# Designing an antibody against a RelE/ParE family toxin

A phenylalanine shares this target's helical site with a tryptophan and a run of glutamates. The target is a type II toxin-antitoxin RelE/ParE family toxin from Comamonadaceae, possibly just one domain of it. All structures and binding outcomes here come from computation, and none from measurement.

Target: MPCHVTWRPHALEQLAELVERIAAHDFAAARRLHDDLWQAPDPLTKDPMVVHKPSPFVEGQREIVVRPAYIVLYELDEVTKTATVTAVYHARQQRP

Starting antibody Fv: VH: EVQLVESGGGLVQPGGSLRLSCAASGFTFSSYSMSWVRQAPGKGLEWVANIYGRGNTTYYLDSLKGRFTISRDNAKNSLYLQMNSLRAEDTAVYYCARGKSPFFGELDPWGQGTLVTVSS VL: DIQMTQSPSSLSASVGDRVTITCRASQGSIEYFAWYQQKPGKAPKLLLYAASKLQSGVPSRFSGSGSGTDFTLTISSLQPEDFATYYCQQYYSPPVTFGQGTKVEIK

Structure prediction before any mutation:
Amino acid sequence: MPCHVTWRPHALEQLAELVERIAAHDFAAARRLHDDLWQAPDPLTKDPMVVHKPSPFVEGQREIVVRPAYIVLYELDEVTKTATVTAVYHARQQRP
Amino acid sequence: EVQLVESGGGLVQPGGSLRLSCAASGFTFSSYSMSWVRQAPGKGLEWVANIYGRGNTTYYLDSLKGRFTISRDNAKNSLYLQMNSLRAEDTAVYYCARGKSPFFGELDPWGQGTLVTVSS
Amino acid sequence: DIQMTQSPSSLSASVGDRVTITCRASQGSIEYFAWYQQKPGKAPKLLLYAASKLQSGVPSRFSGSGSGTDFTLTISSLQPEDFATYYCQQYYSPPVTFGQGTKVEIK
């Protein structure tokens, strides 16, 4: 069953911060990274059973790996059919 | 429902100033970039300025730098455009528009616009 | 700055016709184009983004294609409600720039 994808405000701030740092030096690279991270949860809108591994650090959440260094965390609520993106970070940054 | 409502347009003499406002509702305002886009009567669209969600990064059309200032008040869900030293060529409908994402890019949705007329 | 040149400036067509509008960027990359529709007295409405992705709620008769610096908006079967002016936009790099517009008139 299709899910609606929503983004927690903190996750949107994290996405913006990651991308803004790069945009100061390479706008095209920032654009591409933004699109990759922004679109990462899109498969969930078609099939919420898409396999993502559980977060090793946040119980009840799953992670999407985007380019080996970036993590998109989300929680899935099967009752409301909603996937909520809770965090976006670089794997070498402070974990959630 | 996402809504953007512009206000503050009007008639002003050359050299004058106006401040445009855009009231936003129906989304987490601070998480999205915002733009002003203008359209002179009978003419096409011209991007004016963009501001990132935190308000710390702004971009302007080069010819407008120093005269126009984009700002936002995230506590009030409001976007502003301060326009100084107005000229006849600044006459246009000014649209408030939301970025589709936190980043600089395509615009959805747009407000209905507010008319600024600069004339003696 | 990246200049956007639309062609044609205006066209007249009948209901049911296939309509094609082109846009050329002076430099840049295909990934970062959008198309907008504007009806008289109304704000622009996003039709397509990322050159070819259809915005939610936009009829499937609208499609986009292109590569490099050349991009096309196609309306496969023109409807009376498609009478409007159409704008392309690049967002590859700031400043954002729009094409000059293409007015579509229904015969």

HC and LC mark the binder's heavy and light chains, each numbered sequentially; unmarked residues belong to the target. At the start, which is the first lead, HC CDR2 faces Glu20, while HC CDR3 reaches from Phe27 to Trp38.

## Round 1

Problem: What happens on changing HC glycine 55 to threonine, in CDR2?

Solution: Predicted affinity is higher, and this becomes the current lead. Glycine makes no lasting contact, whereas threonine rests against Glu20 and hydrogen-bonds to it through both hydroxyl and backbone. The backbones of HC Gly53 and HC Arg54 join in. These donors suit a carboxylate and probably outweigh the salt bridge HC Arg54 loses there.

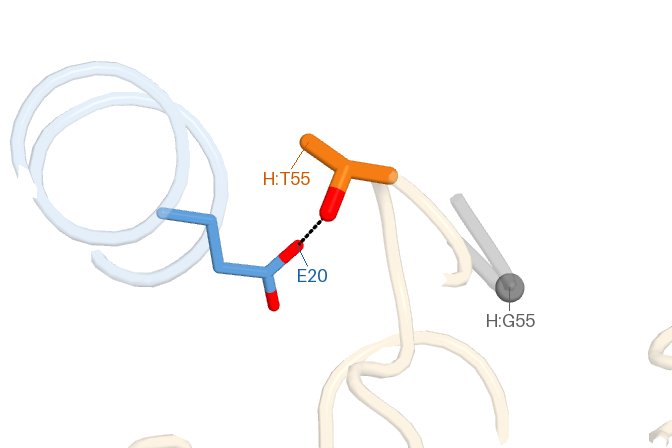
HC glycine 55 to threonine beside Glu20, with old side chains gray, new ones orange and target residues blue. Each close-up shows one of several predicted models, with close polar atoms joined by dashes; the text goes by what most predictions agree on, which may be fewer bonds.

## Round 2

Problem: How does HC phenylalanine 104 to tryptophan, in CDR3, fare?

Solution: Predicted binding is weaker, so the current lead stands. Both rings touch Phe27, and the backbone hydrogen bond to Arg31 survives. The larger ring adds nothing and may nudge its neighbours, since LC Tyr32 leaves Asp35.

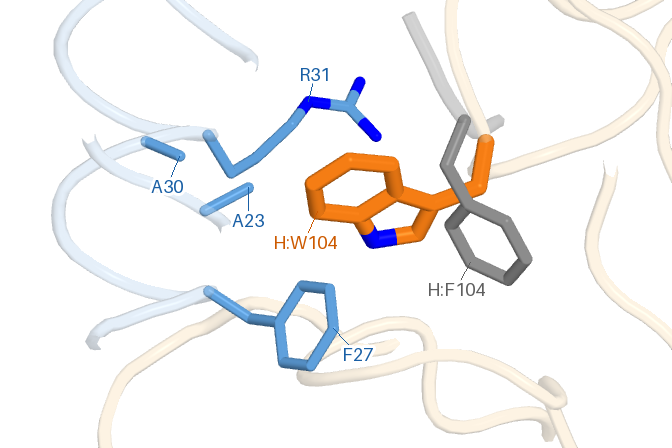
HC phenylalanine 104 to tryptophan near Phe27 and Arg31.

## Round 3

Problem: What follows from HC glycine 53 to asparagine with HC phenylalanine 103 to tryptophan?

Solution: The modelled interaction gets weaker, and both are dropped. HC Phe103 nestles among Val19, Ala23, Phe27, Ala30, Arg31 and His34. Tryptophan leaves Ala23 and hydrogen-bonds to Glu20, while HC Asn53 loses the backbone bond to Glu20 and only grazes Leu12. Either larger residue could be unsettling CDR2.

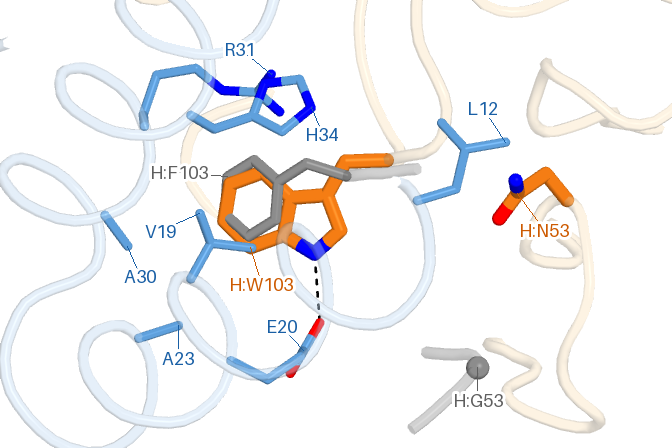
HC glycine 53 to asparagine and HC phenylalanine 103 to tryptophan, with Leu12, Glu20 and Ala23.

## Round 4

Problem: What about HC lysine 100 to aspartate with HC phenylalanine 103 to leucine?

Solution: Predicted affinity is far lower, and neither is kept. The lysine brushes Trp38, but aspartate holds no contact. Leucine gives up Ala23 and His34 while reaching Glu20, and HC CDR1 loses Pro9, Leu12 and Glu13. Added negative charge may suit this glutamate-rich site poorly, though the mutations are not separated.

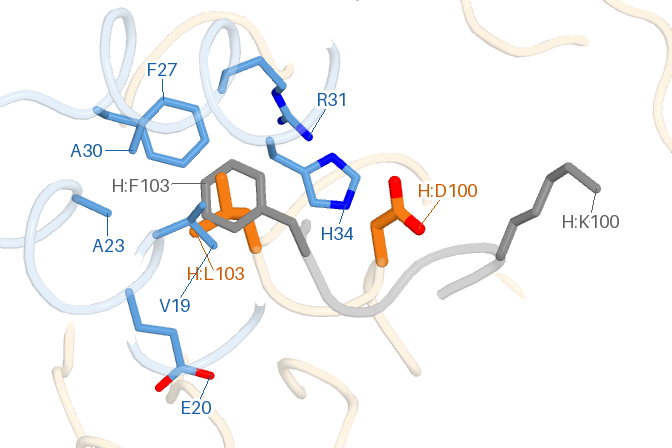
HC lysine 100 to aspartate and HC phenylalanine 103 to leucine, with Ala23, Phe27 and His34.

## Round 5

Problem: And HC phenylalanine 103 to leucine with LC proline 94 to methionine?

Solution: Predicted binding is about the same, so the current lead stays. Leucine keeps the ring's partners except Ala23, and methionine meets Phe27 as proline does. Leucine thus seems tolerable, which casts suspicion on the aspartate in round 4.

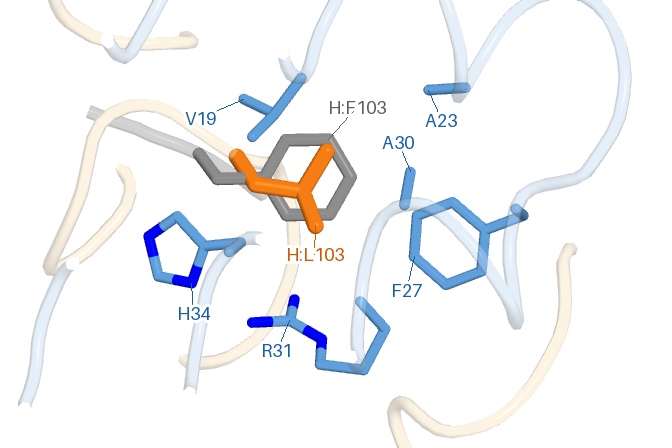
HC phenylalanine 103 to leucine among Val19, Phe27, Ala30 and His34.

## Round 6

Problem: What comes of LC glutamate 31 to arginine with LC proline 94 to glutamine?

Solution: Predicted affinity is essentially unchanged, and neither is adopted. Arginine removes a like charge near Asp35 but finds no partner, and glutamine preserves the Phe27 contact. The repulsion may cost little.

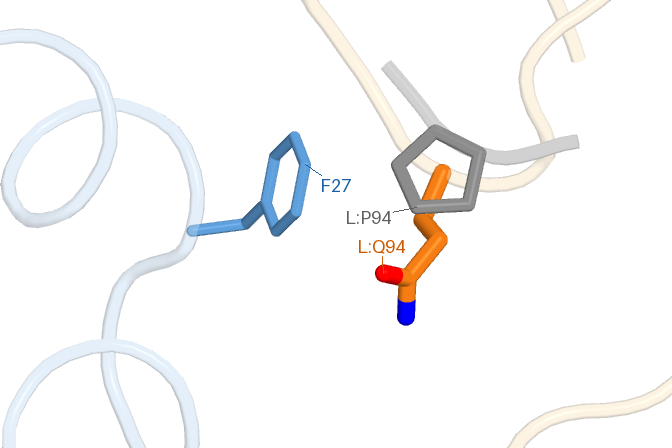
LC proline 94 to glutamine beside Phe27.

## Round 7

Problem: How do HC tyrosine 52 to leucine and HC phenylalanine 104 to valine fare together?

Solution: This design is expected to be a stronger binder and becomes the current lead. Leucine keeps Glu20 but releases Ala23, and valine retains Phe27 and the backbone bond to Arg31. HC Tyr59 now reaches Phe27, and LC Lys53 forms a salt bridge with Asp42. Smaller side chains may let the surfaces settle together, though neither earns individual credit.

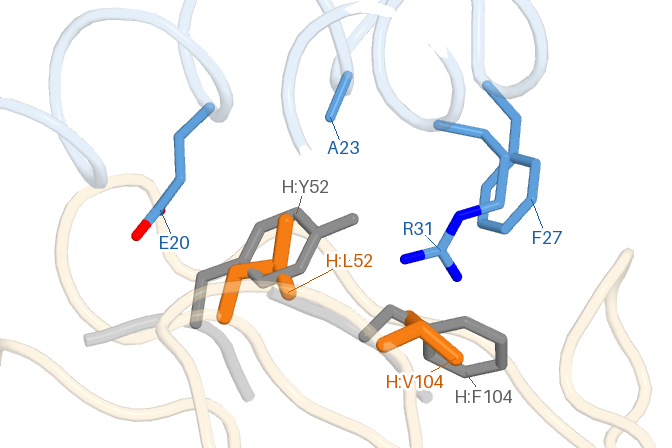
HC tyrosine 52 to leucine and HC phenylalanine 104 to valine, with Glu20, Phe27 and Arg31.

## Round 8

Problem: What results from HC leucine 52 to lysine with HC proline 102 to tryptophan?

Solution: Predicted binding is much weaker, and both are discarded. In the current lead, the leucine touches Glu20 and the proline lies against Leu15 and Ala16. The variant cannot be placed reliably, so its contacts are unknown. A bulky ring replacing a compact, loop-stiffening proline is one plausible cause.

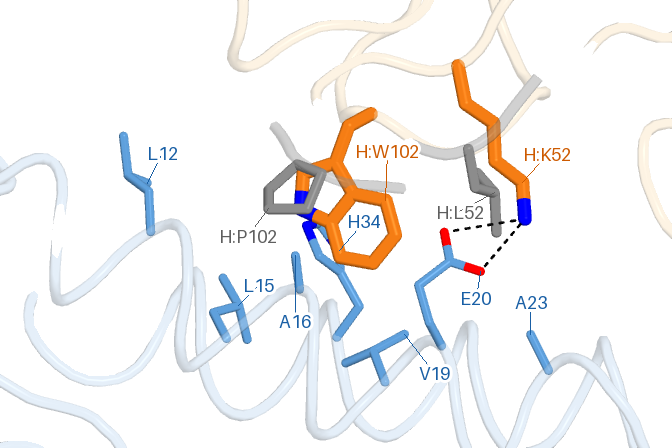
HC leucine 52 to lysine and HC proline 102 to tryptophan, with Leu15, Ala16 and Glu20.

## Round 9

Problem: What does HC arginine 54 to glutamine do?

Solution: The modelled interaction holds about level, and arginine stays. Glutamine loses the Glu17 salt bridge but still lies along Ala16, Glu17 and Glu20, keeping the backbone bond to Glu20. The charge appears dispensable here.

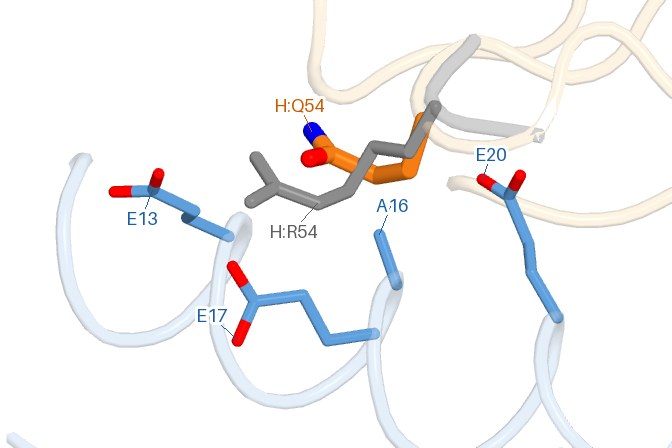
HC arginine 54 to glutamine beside Ala16, Glu17 and Glu20.

## Round 10

Problem: What about LC isoleucine 30 to serine, in CDR1?

Solution: Predicted affinity hardly moves, and the current lead remains. Neither residue engages the target consistently, which probably explains the indifference.

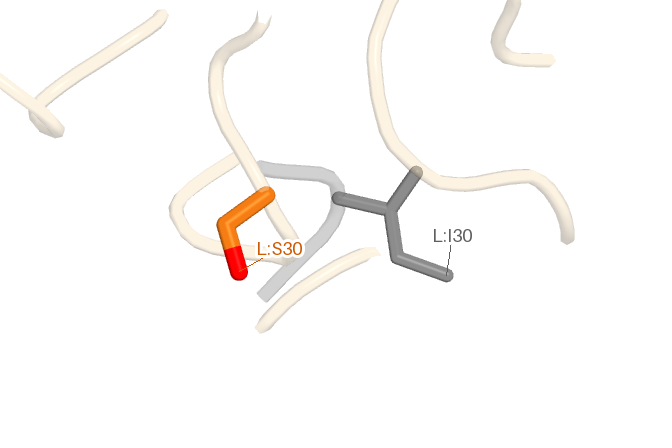
LC isoleucine 30 to serine, with no target residue close enough to draw.

## Round 11

Problem: What follows from HC serine 31 to asparagine with LC serine 93 to isoleucine?

Solution: Predicted binding is similar, and neither is retained. Asparagine keeps Leu12, and isoleucine turns a glancing touch on Phe27 into contact with Phe27 and Ala28. HC Thr57 gains a hydrogen bond to Glu20 as HC Arg54 loses its own, so gains and losses may cancel.

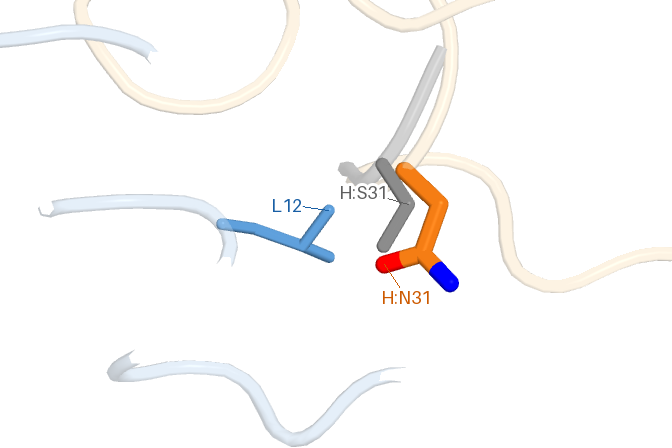
HC serine 31 to asparagine beside Leu12.

## Round 12

Problem: How does HC serine 31 to alanine fare with HC glycine 53 to alanine?

Solution: The modelled interaction gets stronger, making this the current lead. HC Ala31 touches Glu13 as well as Leu12, and HC Ala53 preserves the backbone bond to Glu20. Glu13 also gains a hydrogen bond from HC Ser30 and a salt bridge from HC Arg54. Either methyl group may help seat these loops without crowding them.

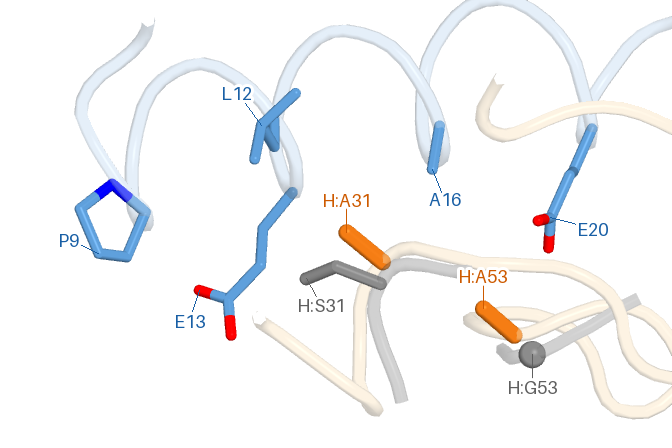
HC serine 31 to alanine and HC glycine 53 to alanine, with Leu12, Glu13 and Glu20.

## Round 13

Problem: What comes of HC glycine 99 to alanine with HC valine 104 to leucine?

Solution: Predicted affinity is about the same, so neither carries forward. HC residue 99 stays out of contact, and leucine repeats valine's interactions with Phe27 and Arg31. Either aliphatic side chain seems adequate.

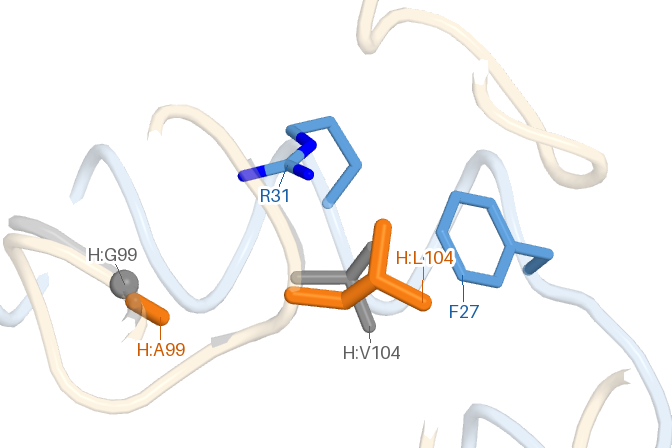
HC glycine 99 to alanine and HC valine 104 to leucine, with Phe27 and Arg31.

## Round 14

Problem: And HC serine 30 to threonine with LC tyrosine 91 to glycine?

Solution: Predicted binding shows no clear change, and the current lead holds. Threonine keeps a hydroxyl bonded to Glu13 and leans against it too. The tyrosine only skims Arg31, as does glycine, so its ring probably contributes little.

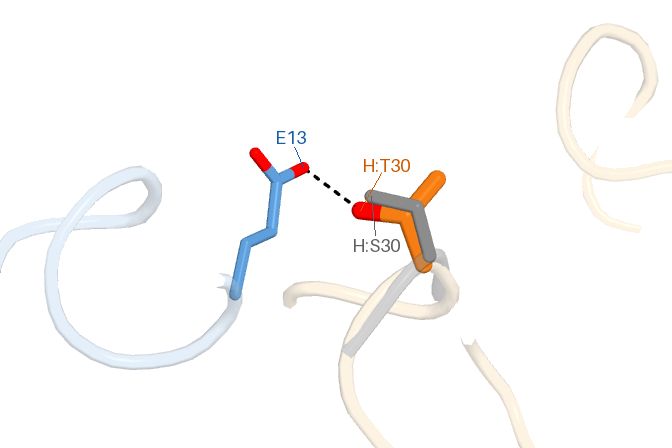
HC serine 30 to threonine beside Glu13.

## Round 15

Problem: What happens with HC leucine 52 to tyrosine and HC threonine 55 to glycine?

Solution: This variant is expected to be a much weaker binder, and both reversions are rejected. Tyrosine still touches Glu20, but glycine forfeits threonine's hydrogen bonds to it. HC Arg54 also loses its salt bridges to Glu13 and Glu17. Round 1 suggests that the missing threonine explains at least part of the drop.

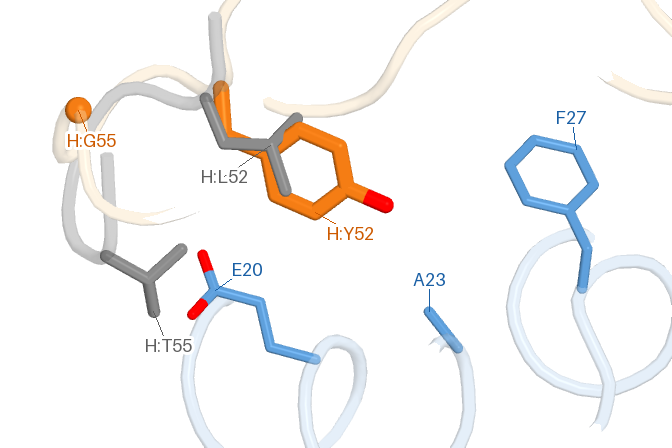
HC leucine 52 to tyrosine and HC threonine 55 to glycine, with Glu20, Ala23 and Phe27.

## What this target wants

The best design comes from round 12 and carries HC Ala31, Leu52, Ala53, Thr55 and Val104. Its modelled interface is confident, and its predicted affinity is far higher than the start's.

Final design: VH: EVQLVESGGGLVQPGGSLRLSCAASGFTFSAYSMSWVRQAPGKGLEWVANILARTNTTYYLDSLKGRFTISRDNAKNSLYLQMNSLRAEDTAVYYCARGKSPFVGELDPWGQGTLVTVSS VL: DIQMTQSPSSLSASVGDRVTITCRASQGSIEYFAWYQQKPGKAPKLLLYAASKLQSGVPSRFSGSGSGTDFTLTISSLQPEDFATYYCQQYYSPPVTFGQGTKVEIK

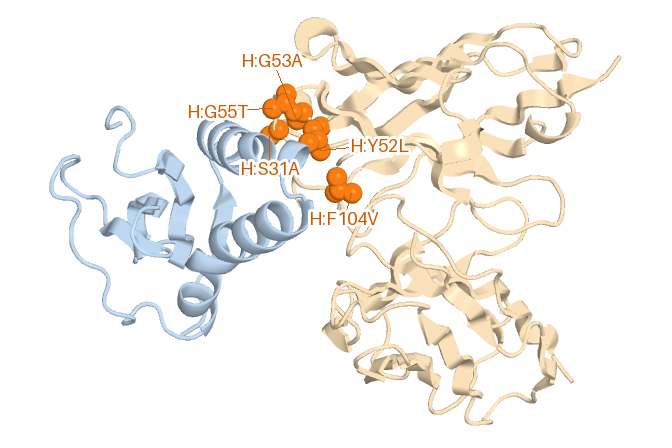
The final complex, with the target pale blue, the binder pale orange and side chains that differ from the start as orange spheres.

The predictions favor surrounding Glu20 with hydrogen-bond donors, from the backbone of HC residues 53 to 55 and the hydroxyl of HC Thr55, the only mutation to raise predicted affinity on its own. Near Leu12 and Glu13, they favor small side chains, with a hydroxyl at HC 30. The patch around Phe27 suits a hydrophobic residue at HC 103, phenylalanine or perhaps leucine, and a modest aliphatic one at HC 104, whose backbone holds Arg31. HC Ser101 and HC Pro102 cover His34 and Trp38, while the tested LC positions appear permissive.

The predictions argue against tryptophan at HC 104 and glycine at HC 55. With less certainty, because they appear only in pairs, they also disfavor tryptophan at HC 102 or 103, lysine at HC 52, asparagine at HC 53 and aspartate at HC 100.